The starting design was an antibody Fv directed at a DRBM domain-containing protein from Agaricomycetes, and it sat across the target's helices using loops from both its heavy chain (HC) and light chain (LC).

Target sequence: MANEGTVLLNNWLQARNRVTSLSWEESTTGPRHSPQWTSVCKIDGQDYGRGTGAQKHLARDIAAKAALERLIQESE

Starting design: VH: QVQLQQSGAELVKPGASVKLSCKASGYTLRNYFMNWVRQRPEQGLEWIGWINELFSLLQYNEKFKGKATLTTDTSSSTAYMQLSRLTSEDSAVYFCARASVLEGLAYWGQGTLVTVSA VL: DIVMTQSPATLSVTPGDRVSLSCRASQSIDTYLHWYQQKSHESPRLLIKYATTLESGIPSRFSGSGSGSDFTLSINSVEPEDVGVYYCQNNSMEGSTFGAGTKLELK

Modelled complex:
Amino acid sequence: MANEGTVLLNNWLQARNRVTSLSWEESTTGPRHSPQWTSVCKIDGQDYGRGTGAQKHLARDIAAKAALERLIQESE
Amino acid sequence: QVQLQQSGAELVKPGASVKLSCKASGYTLRNYFMNWVRQRPEQGLEWIGWINELFSLLQYNEKFKGKATLTTDTSSSTAYMQLSRLTSEDSAVYFCARASVLEGLAYWGQGTLVTVSA
Amino acid sequence: DIVMTQSPATLSVTPGDRVSLSCRASQSIDTYLHWYQQKSHESPRLLIKYATTLESGIPSRFSGSGSGSDFTLSINSVEPEDVGVYYCQNNSMEGSTFGAGTKLELK
Repeated sequence: MANEGTVLLNNWLQARNRVTSLSWEESTTGPRHSPQWTSVCKIDGQDYGRGTGAQKHLARDIAAKAALERLIQESE
Repeated sequence: QVQLQQSGAELVKPGASVKLSCKASGYTLRNYFMNWVRQRPEQGLEWIGWINELFSLLQYNEKFKGKATLTTDTSSSTAYMQLSRLTSEDSAVYFCARASVLEGLAYWGQGTLVTVSA
Repeated sequence: DIVMTQSPATLSVTPGDRVSLSCRASQSIDTYLHWYQQKSHESPRLLIKYATTLESGIPSRFSGSGSGSDFTLSINSVEPEDVGVYYCQNNSMEGSTFGAGTKLELK
């Protein structure tokens, strides 16, 4: 459930031999006991999606979904 | 512009089946999640299921397994839902709705009224 | 299975009121919560995605807050056109669940 977007994105990229184009940039804000994660999904070094969440994998999920939406739009 | 055009109203007898259609335009049907949602008279929204051809995903609300069957025809850009063994409990408006990648449902069809009457 | 509970069932308001609508999930769903508005005789309209993100074209008087299991939709200053039913929804690979809705009506 929480990693659904990263699974979909990886599958999409793998089918196109583009898995190596994927990279991540992460940061946190707020108190150490209750951080907010921000993940940026990059494709070939370009920002393709951004997400936030209470944990890194949740932020990545949203970022991956945003990136995948853009990748699908570009392939149309 | 993204548009979802649903088939017209259906009047059917108990025990019959009906196949509802949702024609998609302005985007490539197979790339997105097509959801189906039921709304019985004066009731809330009930999620029936979704289908995505690109990822080969098909998921049903347990309540609708055996009742609803979701398919797509990419060549006609049309999603379908067949409802079987209809009863009066199935009388409702049925919506199709598109999600990008499991996001919120940003695009909705106009709904199809199904009336099951003896 | 996740149950989404909305309260109150009906909310009677006067134009200009600040209102809040509650949605609670039976287990943590982090921010995977979306809000919809359905006006009489219309299809639902997406208002808020991922608990807090306002959908394009939605008036700024609408806002969402919360994470985990407790979520709120707020209308800063209600307008007569806001009459309708508001639904929350959780969406995942395992399926989707709507709340029963909150009906917003004028006094």

Numbering is sequential along each chain, and residues without an HC or LC label belong to the target. Structures and outcomes were all computed, with a model's interface score standing in for an assay.

HC Phe33 and HC Phe55 lay against a hydrophobic patch formed by the target's Leu8, Trp12 and Leu68. HC CDR1 reached Ile72 and Glu76, HC CDR3 covered Lys65 and Leu68, and the LC met Glu4, Leu58, Asp61 and Ile62. Each variant was compared with the parent sequence, the best design up to that point.

The first variant was HC Thr28→Ile + LC Tyr32→Asp. HC Thr28 had rested on Glu76, while LC Tyr32 had packed on Leu58 and hydrogen-bonded to Asp61. Predicted affinity increased, and this became the parent sequence. HC Ile28 stayed on Glu76, HC Tyr32 added packing there, and HC Ser100 gained a hydrogen bond to Glu69. These HC contacts may have outweighed the position of LC Asp32 near the like charges of Glu4 and Asp61.

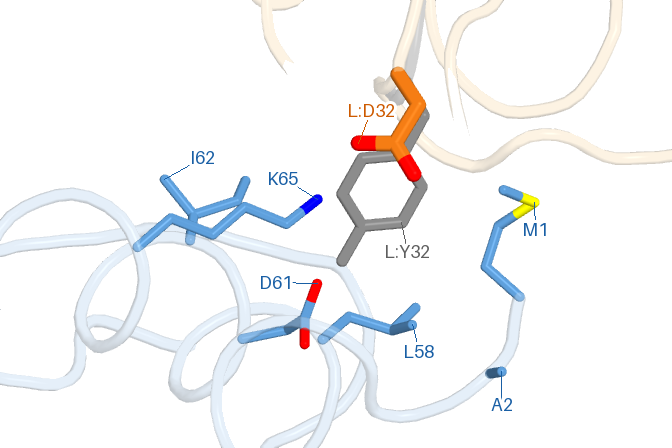
LC Tyr32→Asp near target Leu58, Asp61 and Lys65, with the old side chain gray, the new one orange and target residues blue. Dashes in these pictures mark polar contacts in a single prediction; the text counts only contacts that most of the models share.

Next came HC Leu54→Tyr + HC Leu102→Tyr + LC Ile29→Ser + LC Asp30→Phe. The leucines had contacted Ile72 and Glu4 respectively, LC Asp30 had touched Leu58, and LC Ile29 had no steady partner. The variant was far inferior by the score. The model could not place it reliably, perhaps because three new aromatic rings crowded the interface.

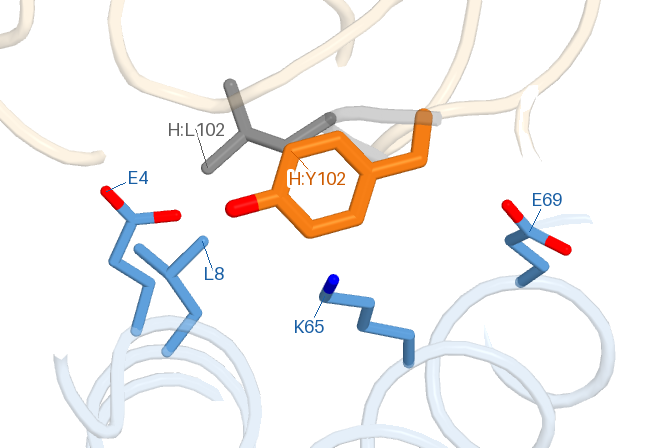
HC Leu102→Tyr with target Glu4, Leu8, Lys65 and Glu69.

HC Ile28→Pro + LC Ser92→Tyr altered one residue packed against Glu76 and another that grazed Glu4. The model judged binding much less likely and gave no dependable pose. Proline could have distorted HC CDR1, or tyrosine could have been too large for the serine's site.

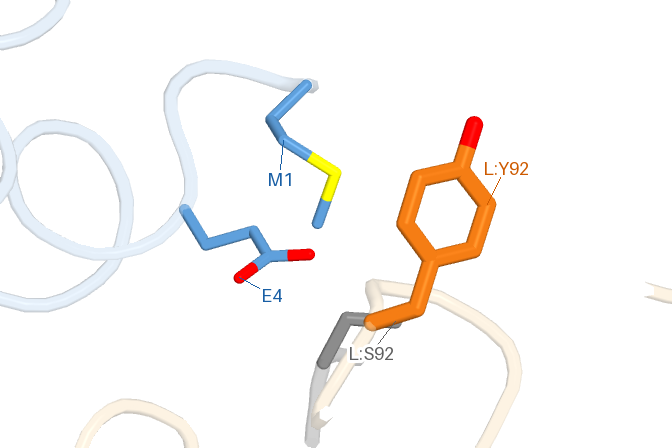
LC Ser92→Tyr, overlaid on the parent pose, with target Met1 and Glu4.

In HC Ser100→Thr + LC Glu94→Ser, the original serine had hydrogen-bonded to Glu69 and the glutamate had only brushed Glu4. This pair was predicted to bind worse. HC Thr100 packed on Glu69 and Ile72 but lacked the hydrogen bond, a loss that may have outweighed a new salt bridge from LC Asp32 to Lys65.

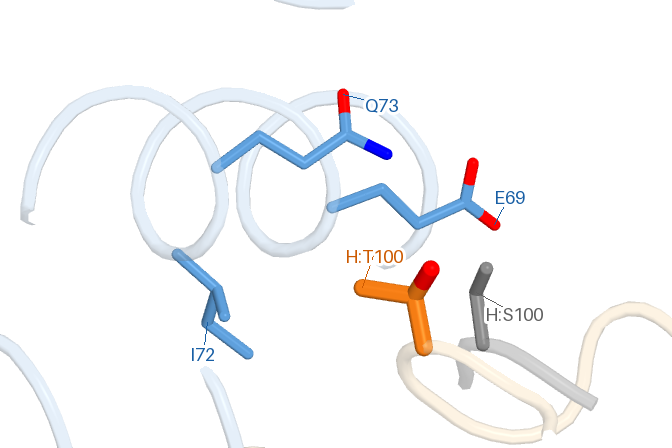
HC Ser100→Thr with target Glu69, Ile72 and Gln73.

HC Leu54→Gly + HC Leu102→Ile replaced the leucines on Ile72 and Glu4. Predicted affinity decreased sharply. HC Gly54 made no lasting contact, HC Ile102 lay on Lys65 and Glu69 instead of Glu4, and HC Ser100 stopped packing on Glu69. Lost hydrophobic cover for Ile72 and a rearranged HC CDR3 were both plausible causes.

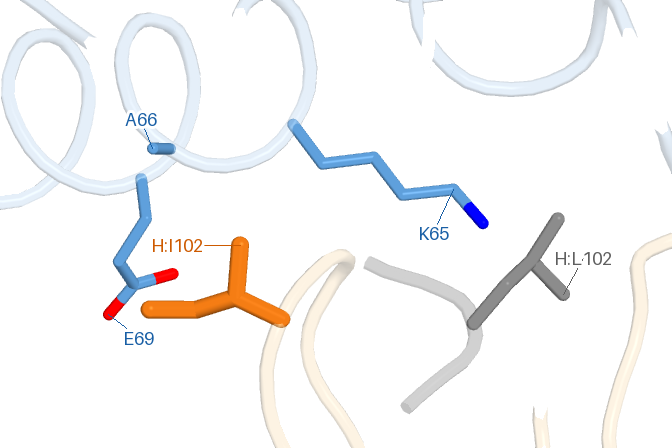
HC Leu102→Ile with target Lys65, Ala66 and Glu69, the parent overlaid on the variant's pose.

The following variant combined HC Val101→Tyr + HC Glu103→His + LC Ile29→Met + LC Asn90→Met. HC Val101 had nestled against Lys65, Leu68 and Glu69, HC Glu103 had sat near the like-charged Glu69, and neither LC residue had a regular contact. It scored far below the parent sequence, with no trustworthy pose. Tyrosine may not have fitted the valine's central site.

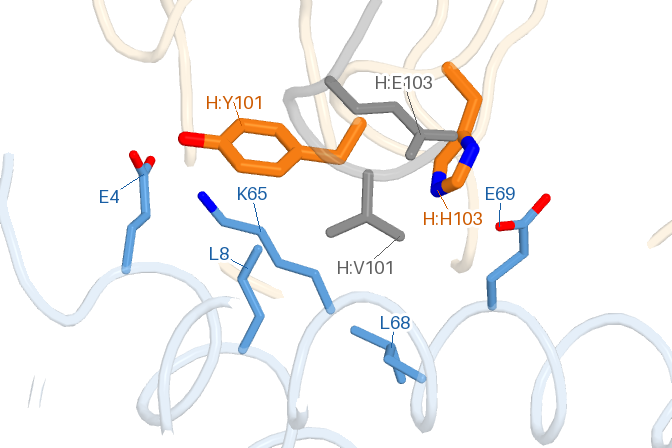
HC Val101→Tyr + HC Glu103→His with target Lys65, Leu68 and Glu69.

HC Ile28→Thr + HC Val101→Leu + LC Tyr50→Ile + LC Asn90→Lys involved the same valine, the isoleucine on Glu76, a tyrosine on Ile62 and the noncontacting asparagine. These swaps were expected to reduce affinity. HC Leu101 kept the valine's partners, but HC Thr28 only skimmed Glu76, LC Ile50 lost the target, and HC Phe55 came off Leu68. Thinner packing at several sites probably accounted for the drop.

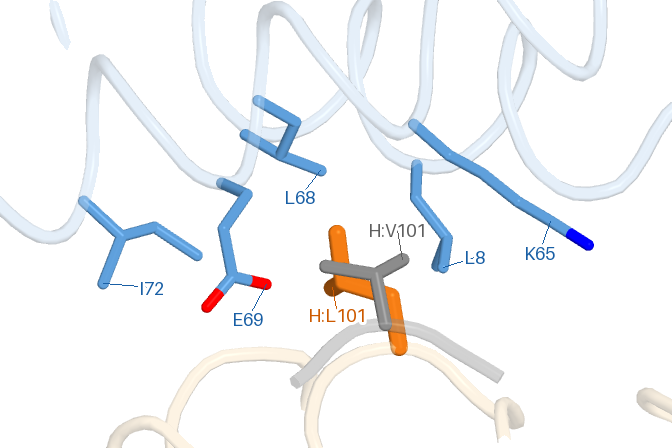
HC Val101→Leu with target Lys65, Leu68 and Glu69.

HC Tyr32→Lys + HC Ser100→Asn + LC Asp30→Trp + LC Tyr50→Leu changed the HC residues hydrogen-bonded to Glu76 and Glu69, along with the LC residues on Leu58 and Ile62. By the model, this variant was far less likely to bind. Its placement was uncertain, and with four contacting residues changed, no single cause could be assigned.

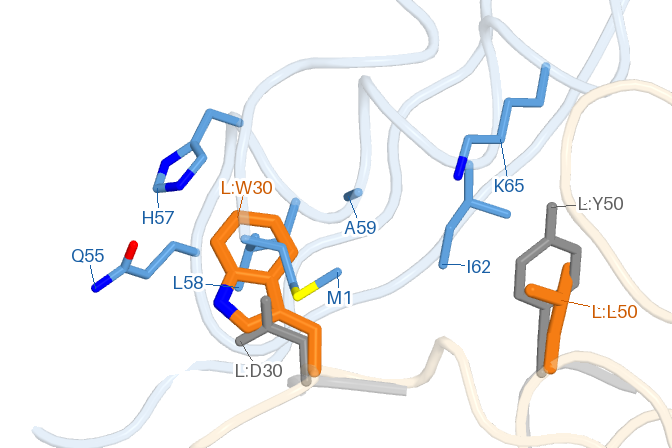
LC Asp30→Trp + LC Tyr50→Leu, overlaid on the parent pose, with target Leu58, Ile62 and Lys65.

Another set was HC Val101→Pro + HC Leu102→Phe + LC Asp32→Asn + LC Met93→Leu. The HC pair had spanned Lys65, Leu68, Glu69 and Glu4. LC Asp32 had lain near Glu4 and Asp61, and LC Met93 had packed on Glu4 and Leu8, with a backbone hydrogen bond to Glu4. The variant was predicted to bind much worse. HC Pro101 retained only Leu68, and HC Phe102 shifted to Leu8 and Lys65. LC Asn32 hydrogen-bonded to Lys65 and LC Leu93 preserved the methionine's contacts, so the altered HC CDR3 was the likelier cause.

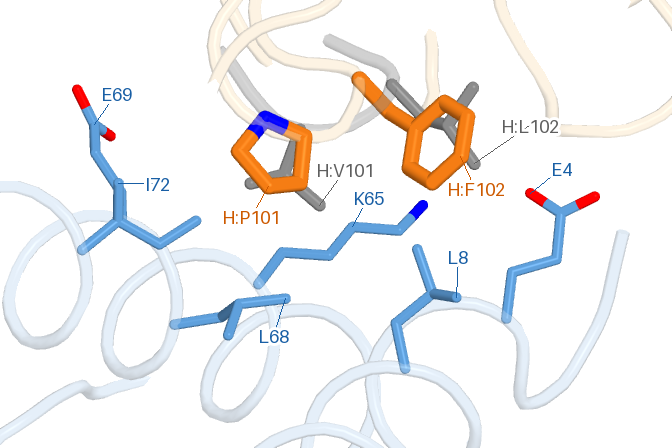
HC Val101→Pro + HC Leu102→Phe with target Leu8, Lys65, Leu68 and Glu69.

In HC Glu53→Gln + HC Leu58→Ile + LC Asn90→Val + LC Met93→Leu, only the methionine, on Glu4 and Leu8, had been in steady contact. The variant was superior by the score, and all four swaps were carried forward. LC Leu93 held the same contacts, while LC Ser92 packed on Met1, LC Tyr50 reached Lys65, and LC Asp32 formed a salt bridge with Lys65. The LC may have settled more closely, though no one swap could take the credit.

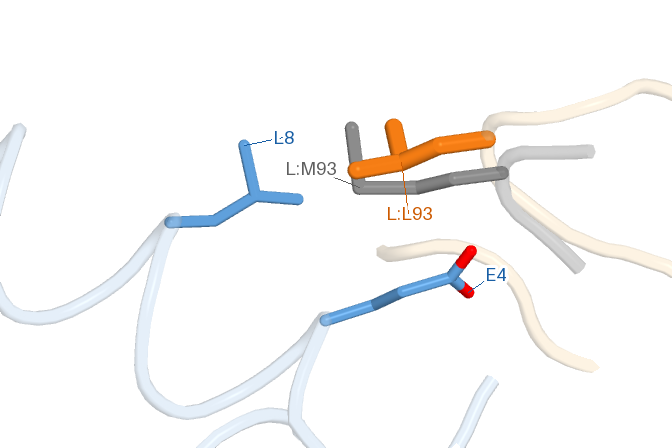
LC Met93→Leu with target Glu4 and Leu8.

HC Tyr32→Phe + HC Phe33→Tyr + LC Ser92→Pro + LC Leu93→Arg came next. HC Tyr32 had packed on Ile72 and hydrogen-bonded to Glu76, HC Phe33 had grazed Leu8, and the LC pair had covered Met1, Glu4 and Leu8. Predicted affinity fell steeply, and no reliable complex emerged. Removing the hydroxyl that bonded to Glu76, or putting a charge beside Leu8, could have contributed.

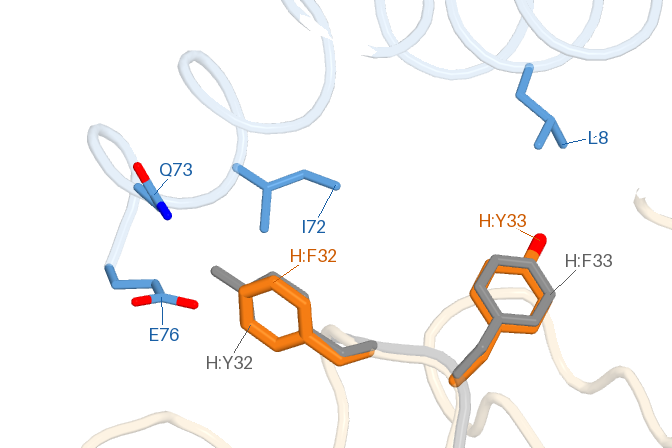
HC Tyr32→Phe + HC Phe33→Tyr, overlaid on the parent pose, with target Leu8, Ile72 and Glu76.

Before HC Leu29→Phe + LC Thr31→Ile + LC Asp32→Glu + LC Asn91→Tyr, the threonine had brushed Ile62, the aspartate had engaged Met1 and Lys65, and the other two had no stable contact. The result was far inferior by the score. LC Ile31 packed on Ile62 and LC Glu32 kept the salt bridge but left Met1. HC Leu102 lost Glu4, and LC Tyr50 lost Lys65. The new aromatics found no target partner and may have displaced their loops.

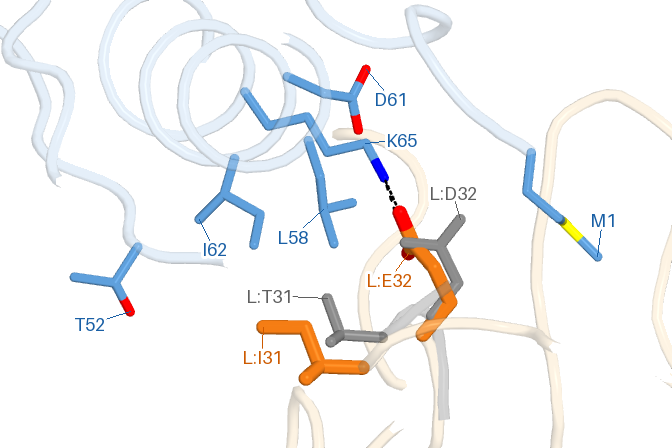
LC Asp32→Glu + LC Thr31→Ile with target Met1, Asp61, Ile62 and Lys65.

HC Val101→Ile + LC Asp32→Gly + LC Ser92→Ala + LC Leu93→Ile changed the central valine, the aspartate paired with Lys65, and the residues on Met1, Glu4 and Leu8. The model made binding less likely. LC Ala92 stayed on Met1, but HC Ile101 lost Glu69, LC Gly32 had no steady contact, and LC Ile93 kept only its backbone hydrogen bond. The missing salt bridge and reduced packing probably both mattered.

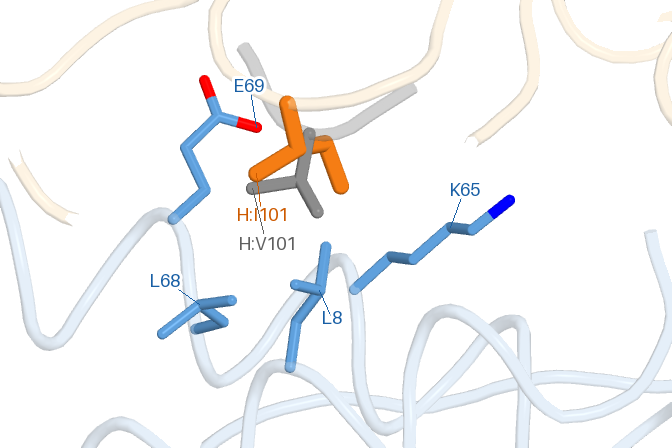
HC Val101→Ile with target Lys65, Leu68 and Glu69.

HC Arg98→Tyr + HC Glu103→Leu replaced two charged residues near Glu69, which the arginine had only just touched. The pair was expected to reduce affinity greatly and yielded no credible pose. Those light contacts did not explain it, although an arginine at the base of CDR3 often supports the loop's shape.

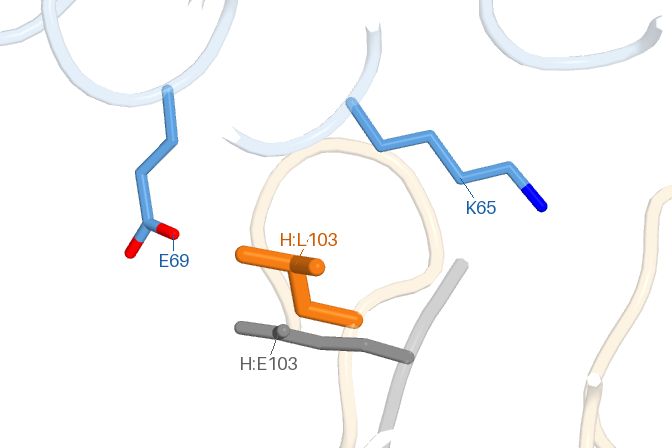
HC Glu103→Leu with target Lys65 and Glu69.

With HC Phe55→His + HC Leu57→Ile + HC Leu102→Lys + LC Ser92→Tyr, the affected residues were the ring on Leu8, Trp12 and Leu68, a leucine grazing Leu8, another on Glu4 and Leu8, and the serine on Met1. Binding was predicted to be much worse, and the model could not settle on a pose. Histidine and lysine were probably too polar for the patch around Leu8.

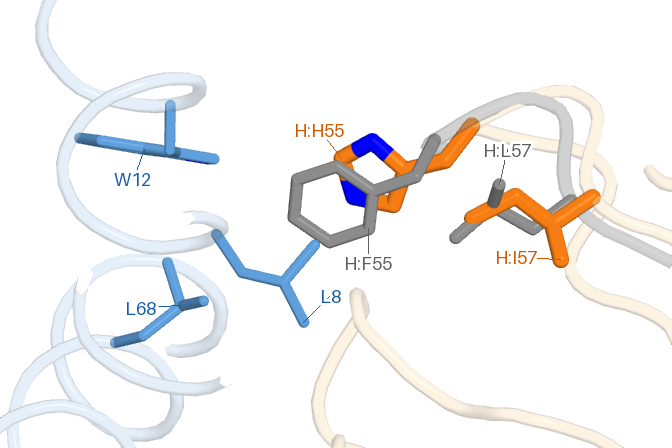
HC Phe55→His + HC Leu57→Ile, overlaid on the parent pose, with target Leu8, Trp12 and Leu68.

LC Asp32→Glu + LC Leu93→Phe enlarged the salt-bridge partner of Lys65 and the residue on Glu4 and Leu8. Predicted affinity decreased. LC Phe93 kept the leucine's contacts, but LC Glu32 formed no salt bridge here, and LC Tyr50 again left Lys65. Both Glu32 variants lost that packing, suggesting that the shorter aspartate fitted better.

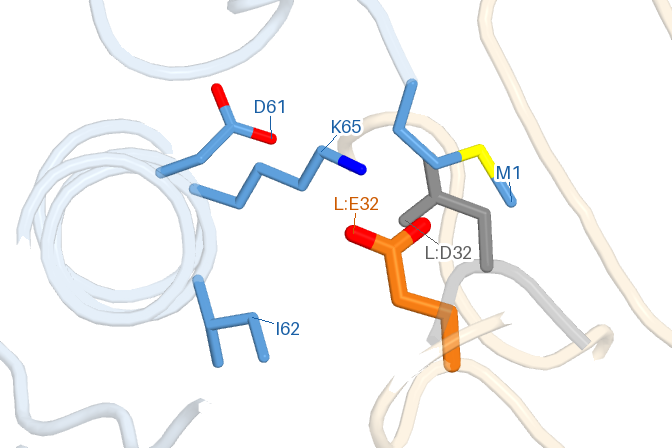
LC Asp32→Glu with target Met1, Asp61 and Lys65.

In HC Ala99→Ser + HC Glu103→Ser + LC Glu55→Gln + LC Glu94→Ser, HC Glu103 had been near Glu69, LC Glu94 had brushed Glu4, and the others had no persistent contact. These swaps were expected to enhance affinity, and the variant became the parent sequence. The new side chains hardly touched the target. LC Asp32 gained a hydrogen bond to the Met1 backbone, while LC Tyr50 left Ile62. Shedding three negative charges may have eased repulsion from this acidic face, although LC Glu94→Ser had also been part of an inferior variant.

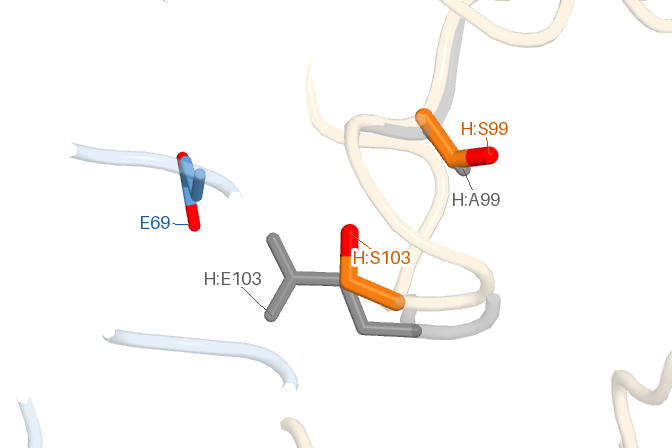
HC Glu103→Ser + HC Ala99→Ser with target Glu69.

HC Phe55→Gly + HC Ser100→Phe exchanged the ring on Leu8, Trp12 and Leu68 and the serine bonded to Glu69. The variant scored far below the parent sequence and had no convincing pose. Glycine presumably left the hydrophobic patch bare, and phenylalanine could not supply the serine's hydrogen bond.

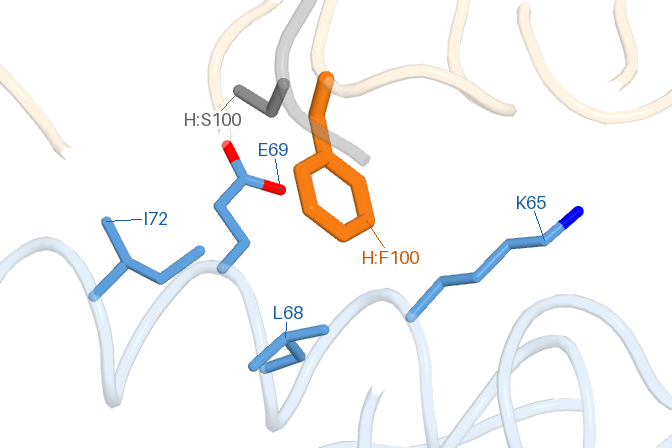
HC Ser100→Phe, overlaid on the parent pose, with target Lys65, Glu69 and Ile72.

The best design overall was the variant that introduced HC Ser103. It was far superior to the start by the score, and its interface was predicted with confidence. It carried HC Thr28→Ile + HC Glu53→Gln + HC Leu58→Ile + HC Ala99→Ser + HC Glu103→Ser + LC Tyr32→Asp + LC Glu55→Gln + LC Asn90→Val + LC Met93→Leu + LC Glu94→Ser.

Final design: VH: QVQLQQSGAELVKPGASVKLSCKASGYILRNYFMNWVRQRPEQGLEWIGWINQLFSLIQYNEKFKGKATLTTDTSSSTAYMQLSRLTSEDSAVYFCARSSVLSGLAYWGQGTLVTVSA VL: DIVMTQSPATLSVTPGDRVSLSCRASQSIDTDLHWYQQKSHESPRLLIKYATTLQSGIPSRFSGSGSGSDFTLSINSVEPEDVGVYYCQVNSLSGSTFGAGTKLELK

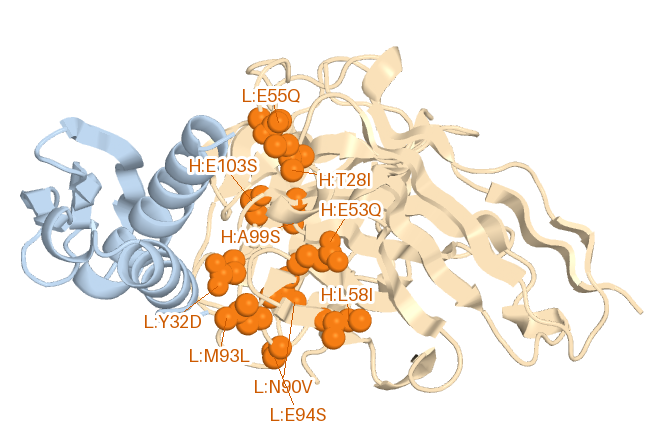
The final complex, with the target pale blue, the binder pale orange and side chains that differ from the start as orange spheres.

Because every variant combined swaps, preferences at single positions remained inferences. The predictions favored a hydrophobic core, with aromatic HC Phe55 on the target's Leu8, Trp12 and Leu68, compact HC Val101 on Lys65, Leu68 and Glu69, HC Leu54 on Ile72, and HC Leu102 and LC Leu93 against Glu4. Around it, they favored hydroxyls at HC Tyr32 and HC Ser100 for Glu76 and Glu69, and HC Ile28 packed on Glu76. On the LC, they favored the short acid Asp32 and aromatic Tyr50 (both LC residues) against target Lys65, with small LC Ser92 beside Met1.

By the same predictions, the things to avoid were glycine or polar side chains in the core, proline in contacting loops, new aromatics in place of small residues, and acidic side chains near Glu4 or Glu69 that had no positive partner.